The target was a bacterial amidophosphoribosyltransferase.

Target sequence: MKVNPKAITGNWDKGFALDKHTLSSVYLGDDDNGHPQFDTTRTEIGEALFQLKYREGWGNIASLGSAMANGAKAAFAKIDLIVPMPASTVRARQPVTELAIEVARQLGRPVDLGLLQKGSTPQLKNLNTREEKDAVLAGVFSIHDAGMSAGPSDILLVDDLIHTGASLHAACAALRKSGKVGRIYVAAISWR

Starting binder sequence: QYFFDLKASAERAVAIVRDIRRKNPGFKETADKLLNVMGMYYNDGEYDEIDQLLPEVKKILGQ

Co-folded model of the target and the binder:
């Protein structure tokens, strides 16, 4: 699977995304029902993630997980624990959770699905900067570290798509409240 | 339904930019770029991102 990794920066120690999500999108006019039509081209990584999230492309977990795990091996010296970004909505299957499980399997490390939990996210309408979104997201995440080793454990925080990084910033701030958390690394599938 | 309202609102935002483009040839290049950004979110079902863009879109297009 073709990748073109980019470093992503924030209040974490190091991070990367595997490739850009969308290469281009062009307005084509409206269809016969008045809905706008766009010709959208995604990268190979972006298309695989889109299929996973919106088209039942669960077979893409293996290839996306492998690409992320290989990137993490190349970028990060030590990873003790894999942690998924929690989903905002309830679904029978959660793409980011399943990606984190596959990455953990390939790295030979445990995954902790309960360490980082998310409450209700306020609507972020009319907020366009990381700073504005950070203020709203303060306190959305909670940490449940009773099952962690005394530590510290170096964390790989797994996400699907990064734009402003506001949710990752808030999650990282929450994780740093635990004395059992060491370094925090971030891996996302794609960036927008 | 909340989700259906978001899609309709995003489609209205696209229509606003399309209409400005049609009525104002001097904004055509800028409006085309904004439509392309909106399409990126629309085709991923990220309709609330399009709503969040609309105030800046109107500002950029002199609205």
């Amino acid at each position: 699977m073709k990748v073109n990794p980019k470093a992503i920066t924030g209040n974490w120690d190091k991070g990367f995304a595997l490739d850009k999500h969308t290469l281009s999108s062009v307005y084509l006019g409206d269809d016969d029902n008045g809905h706008p039509q766009f010709d959208t081209t995604r990268t190979e990584i972006g298309e695989a993630l889109f299929q996973l999230k919106y088209r039942e492309g669960w077979g893409n977990i293996a290839s996306l997980g492998s690409a992320m795990a290989n990137g993490a091996k190349a970028a990060f010296a030590k990873i003790d624990l894999i942690v998924p970004m929690p989903a905002s909505t309830v679904r029978a299957r959660q793409p980011v959770t399943e990606l984190a499980i596959e990455v953990a399997r390939q790295l030979g490390r445990p995954v902790d699905l309960g360490l980082l939990q998310k409450g209700s996210t306020p609507q972020l309408k009319n907020l366009n900067t990381r700073e504005e979104k950070d203020a709203v997201l303060a306190g959305v995440f909670s940490i449940h570290d009773a099952g962690m080793s005394a530590g510290p454990s170096d964390i790989l925080l797994v996400d699907d798509l990064i734009h402003t990084g506001a949710s990752l910033h808030a999650a990282c701030a929450a994780l740093r409240k635990s004395g059992k958390v060491g370094r925090i690394y971030v891996a996302a599938i794609s960036w927008r | 339904q909340y989700f259906f309202d978001l899609k309709a609102s995003a489609e209205r935002a696209v229509a606003i930019v399309r209409d400005i483009r049609r009525k104002n040839p001097g904004f055509k290049e800028t409006a085309d770029k904004l439509l392309n950004v909106m399409g990126m979110y629309y085709n991923d079902g990220e309709y609330d991102e399009i709503d969040q863009l609309l105030p800046e879109v109107k500002k950029i297009l002199g609205q």

All structures and changes in binding were computed, not measured.

## Trial 1

R18E with G39S was predicted to weaken binding greatly. In the starting design, the initial reference, Arg18 on helix 1 packed against target Tyr27 and formed a salt bridge with target Asp30, which glutamate would probably repel. Binder Gly39, on helix 2, grazed target Ser25, Phe38 and Thr40. The variant could not be placed reliably, leaving the cause uncertain.

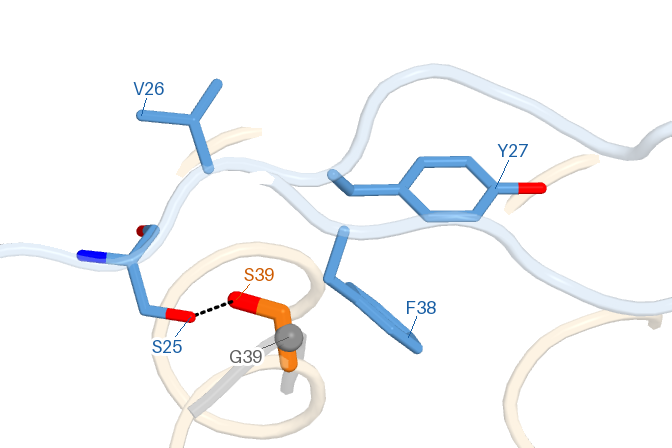
G39S beside target Ser25, Val26, Tyr27 and Phe38, with the old side chain gray, the new one orange and target residues blue. Dashes in these pictures mark polar contacts in a single prediction; the text follows the consensus of the predictions, so the two can differ.

## Trial 2

R18S with G39Q ranked far below the reference. Again, no dependable binding arrangement emerged. Serine could not reproduce the binder's salt bridge to target Asp30, and glutamine may have been too large for the space around binder Gly39.

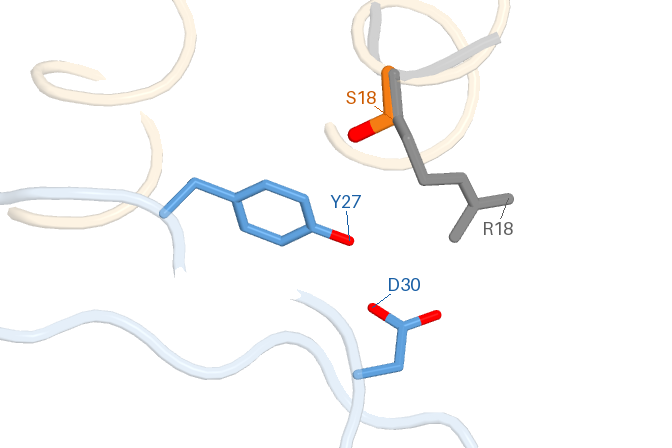
R18S, overlaid on the earlier design's pose, with target Tyr27 and Asp30.

## Trial 3

M40E with G45F was expected to enhance affinity greatly. On helix 2, binder Glu40 kept methionine's contacts with target Thr22 and Ser25, and exchanged packing on target Arg192 for a salt bridge. In the following loop, where glycine had made no lasting contact, binder Phe45 packed against target Phe50 and Tyr54. Binder Gln52 lost its contact with target Lys125. Charge pairing and aromatic burial could each have contributed, and this variant became the reference.

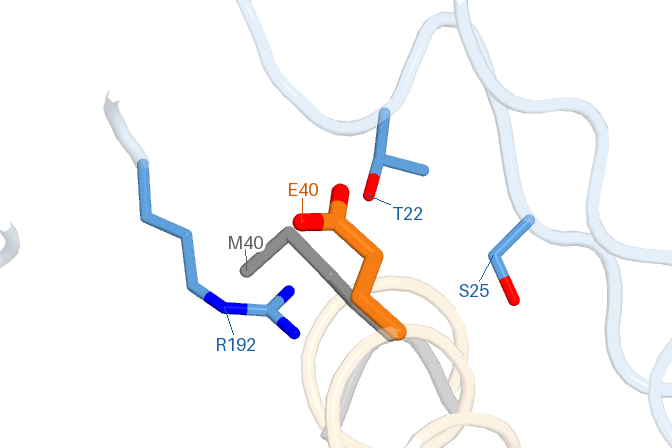
M40E with target Thr22, Ser25 and Arg192.

## Trial 4

The variant carrying M38F and G39L was expected to be a much weaker binder. Both original helix 2 residues had lightly brushed target Phe38. Two bulkier side chains may have kept the helix from settling against the target, although the complex was too uncertain to show this.

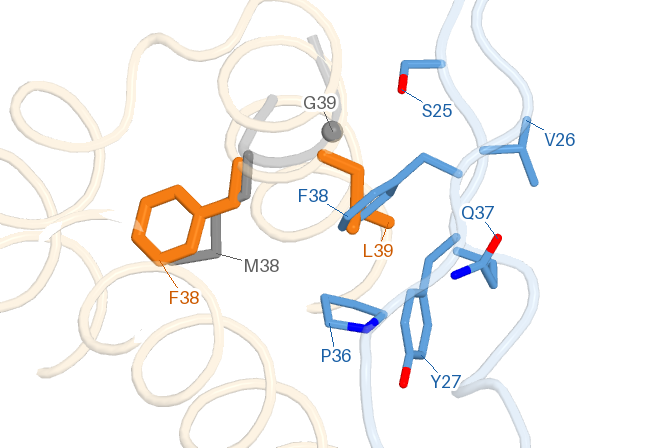
G39L and M38F, overlaid on the earlier design's pose, near target Ser25, Tyr27, Pro36 and Phe38.

## Trial 5

V14Y with N43S was predicted to be strongly deleterious. On helix 1, binder Tyr14 packed on target Pro36 and Phe38, as valine had. On helix 2, binder Ser43 retained contacts with target Thr40 and Arg42 but lost asparagine's hydrogen bond to the backbone of target Phe38, probably for lack of reach. Nearby backbone bonds rearranged, and binder Glu40 lost its salt bridge.

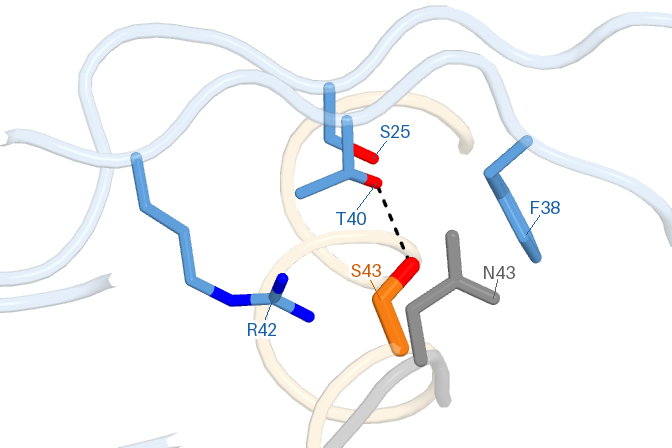
N43S with target Ser25, Phe38, Thr40 and Arg42.

## Trial 6

Shortening two glutamates, through E11D and E46D, was expected to reduce affinity sharply. On helix 1, binder Asp11 still hydrogen-bonded to target His35 and touched target Pro36, but no longer packed against the histidine. Asp46, in the binder's loop, kept the salt bridge to target Arg192. Binder Lys7 gained a hydrogen bond to target His35, while binder Arg21 and Glu40 lost contacts. The shorter side chains may have preserved their polar bonds at a cost to the surrounding fit.

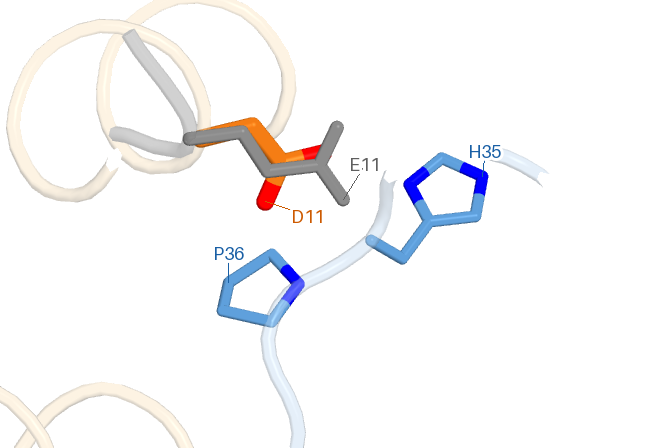
E11D with target His35 and Pro36.

## Trial 7

Y41V with N43Q ranked much lower than the reference. Binder Val41, on helix 2, still packed on target Arg192 but lacked tyrosine's hydrogen bond to target His163. Binder Gln43 packed on target Phe38 and Thr40 yet made none of asparagine's hydrogen bonds, suggesting that the longer side chain misplaced its amide. Binder Glu40 also traded its salt bridge for a backbone hydrogen bond.

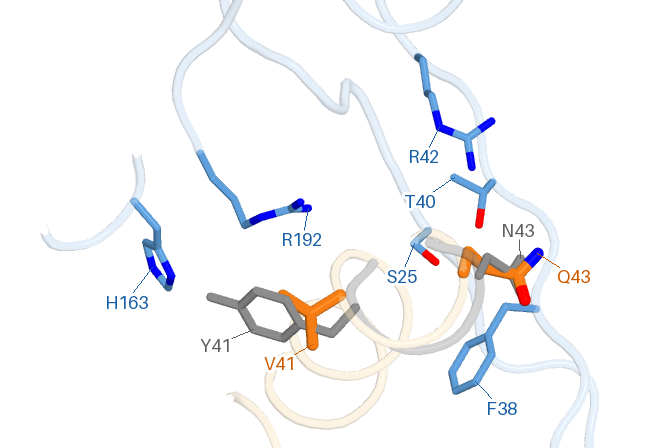
N43Q and Y41V with target Phe38, Thr40, Arg42, His163 and Arg192.

## Trial 8

A large loss of affinity was predicted for L35A with F45M. Alanine removed the packing of binder Leu35, on helix 2, against target Tyr27, and binder Arg21 also lost touch with that ring. Binder Met45 reached target Tyr54 but, unlike phenylalanine, missed target Phe50. Reduced cover of aromatic surface at both sites was a plausible explanation.

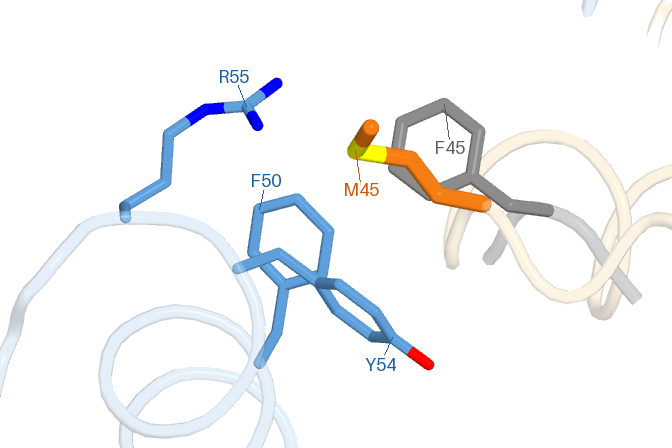
F45M with target Phe50, Tyr54 and Arg55.

## Trial 9

R21Y with L35Q was predicted to weaken binding substantially. Binder Arg21, on helix 1, and Leu35 had both packed against target Tyr27. Tyrosine at position 21 made no persistent contact, while glutamine at 35 kept the packing but placed a polar amide where leucine probably suited the ring better.

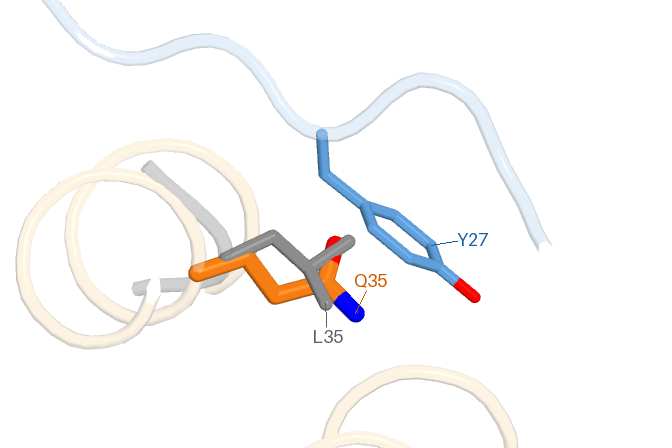
L35Q with target Tyr27.

## Trial 10

N36S with G39S ranked far lower. Binder Asn36, on helix 2, had packed on and hydrogen-bonded with target Ser25, which a shorter serine might not manage. No reliable complex was obtained. The same had happened with every Gly39 replacement, suggesting little room there, although each had accompanied another change.

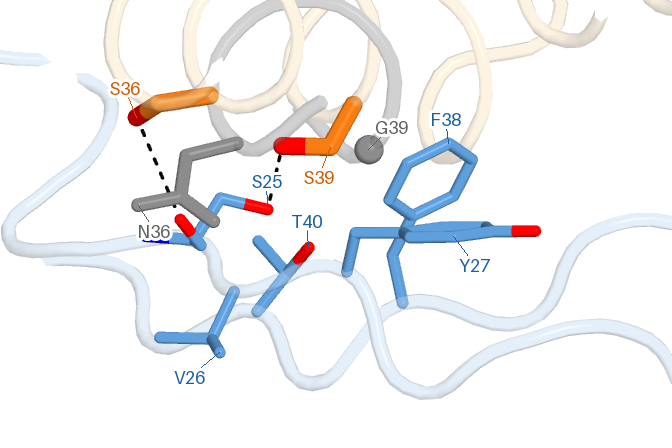
G39S and N36S near target Ser25, Tyr27, Phe38 and Thr40.

## Trial 11

L35E with D44I was expected to produce a far weaker binder. At the end of helix 2, binder Asp44 had formed salt bridges with target Arg42 and Arg192 and a hydrogen bond with target His21, none of which an isoleucine side chain could supply. Glutamate put a charge where binder Leu35 had covered target Tyr27. Either mismatch might explain why the variant's position remained unresolved.

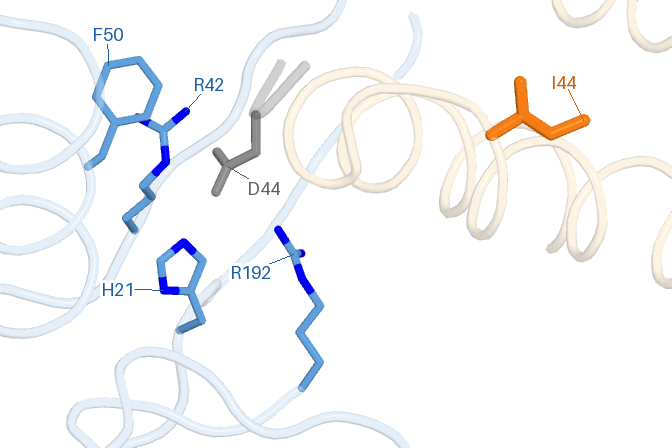
D44I, overlaid on the earlier design's pose, with target His21, Arg42, Phe50 and Arg192.

## Trial 12

D5E with R22E was predicted to be essentially neutral, and the reference was retained. Neither binder position, 5 in a loop or 22 on helix 1, contacted the target consistently before or after, which probably explained the tolerance. Binder Arg21 lost its packing on target Tyr27 without evident cost.

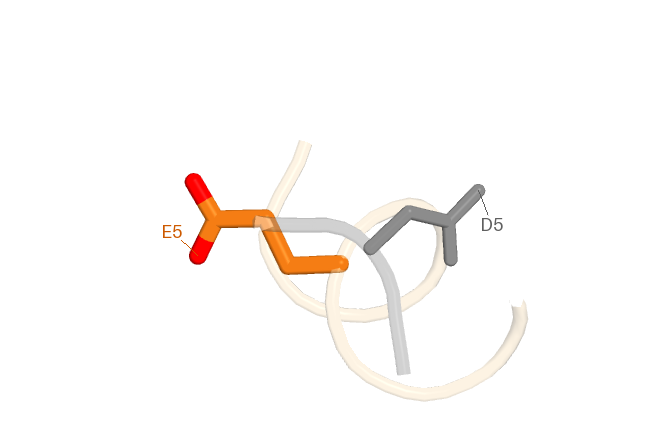
D5E, with no target residue close enough to be drawn.

## Trial 13

E40F with D44E was expected to reduce affinity. Binder Phe40 packed on target Thr22, Ser24 and Ser25 but lost the backbone hydrogen bond to Ser25. Binder Glu44 kept most of aspartate's contacts, including the salt bridge to target Arg42. Neither position paired with target Arg192 any longer, and losing both links together may have outweighed the added packing.

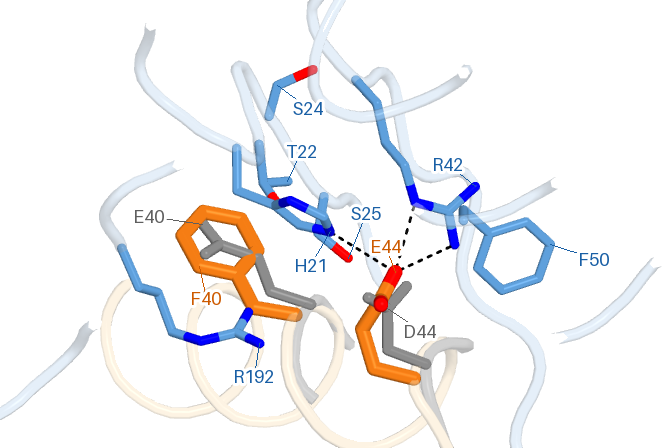
D44E and E40F with target His21, Thr22, Ser24, Ser25, Arg42, Phe50 and Arg192.

## Trial 14

R22D with E40N was predicted to strengthen binding. Binder position 22 remained without a stable target contact. Binder Asn40 gave up the salt bridge to target Arg192 but kept glutamate's other contacts and added hydrogen bonds to both the backbone and side chain of target Ser25. Binder Asn36 also gained packing on target Ser24. The amide's fit to this strand was the likelier cause, though it was not tested alone. Both replacements passed into the new reference.

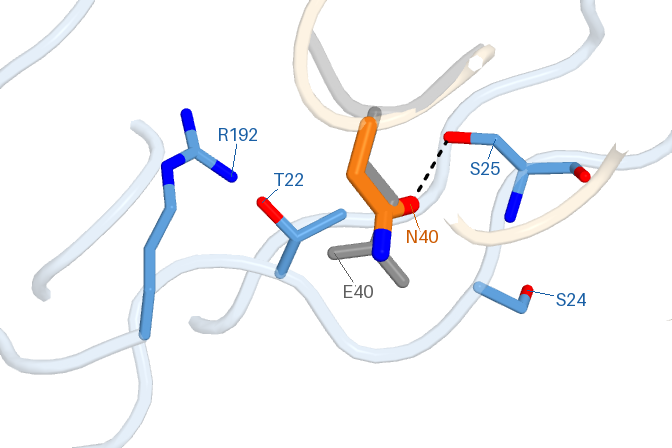
E40N with target Thr22, Ser24, Ser25 and Arg192.

## Trial 15

R21K with E49R was expected to leave affinity about unchanged, so neither was adopted. Binder Lys21 lost arginine's by now marginal contact with target Tyr27. On helix 3, binder Arg49 packed on and hydrogen-bonded to target His163, which glutamate had only skimmed. The contacts did not explain why this brought no predicted gain.

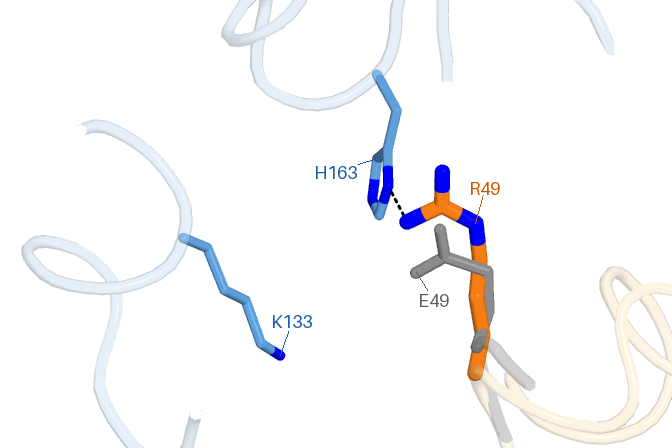
E49R with target Lys133 and His163.

## Trial 16

Y41K with N43D was predicted to be highly deleterious. Binder Lys41 kept the hydrogen bond to target His163 but lost tyrosine's packing and brought a positive charge close to target Arg192. Binder Asp43 lost the bond to the backbone of target Phe38, presumably because a carboxylate cannot donate hydrogen bonds as an amide does. Binder Asn40 also lost a bond to target Ser25, and a new one between binder Tyr2 and target Gln123 evidently did not compensate.

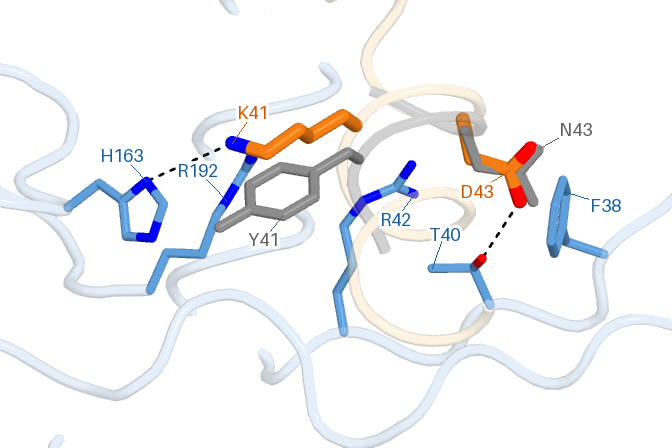
N43D and Y41K with target Phe38, Thr40, Arg42, His163 and Arg192.

## Design preferences

The best design, from trial 14, carried R22D, M40N and G45F and ranked far above the start.

Final binder sequence: QYFFDLKASAERAVAIVRDIRDKNPGFKETADKLLNVMGNYYNDFEYDEIDQLLPEVKKILGQ

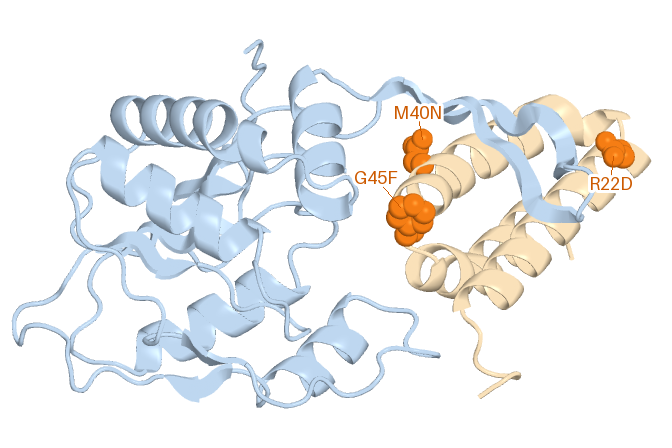
The final complex, with the target pale blue, the binder pale orange and side chains that differ from the start as orange spheres.

Because replacements came in pairs, individual preferences remained inferences. Helix 2 and its following loop carried most of the interface. Along the target's strands, the predictions favored binder asparagines at 36 and 40 against Ser25 and at 43 against Phe38 and Thr40, with glycine at 39. Toward the target's Arg42 and Arg192, they favored binder Asp44, joined by Glu46 at Arg192.

The target's ring side chains were best matched by hydrophobic or aromatic binder residues: Phe45 on Phe50 and Tyr54, Leu35 on Tyr27, Tyr41 on His163, and Val14 and the unvaried Tyr42 on Pro36 and Phe38. On helix 1, the predictions favored keeping Glu11 against target His35 and Arg18 against target Asp30.

They argued against enlarging binder Gly39, changing the length or charge of binder Asn43, shrinking or adding polarity to the hydrophobic contacts, and placing like charges near target Asp30 or Arg192.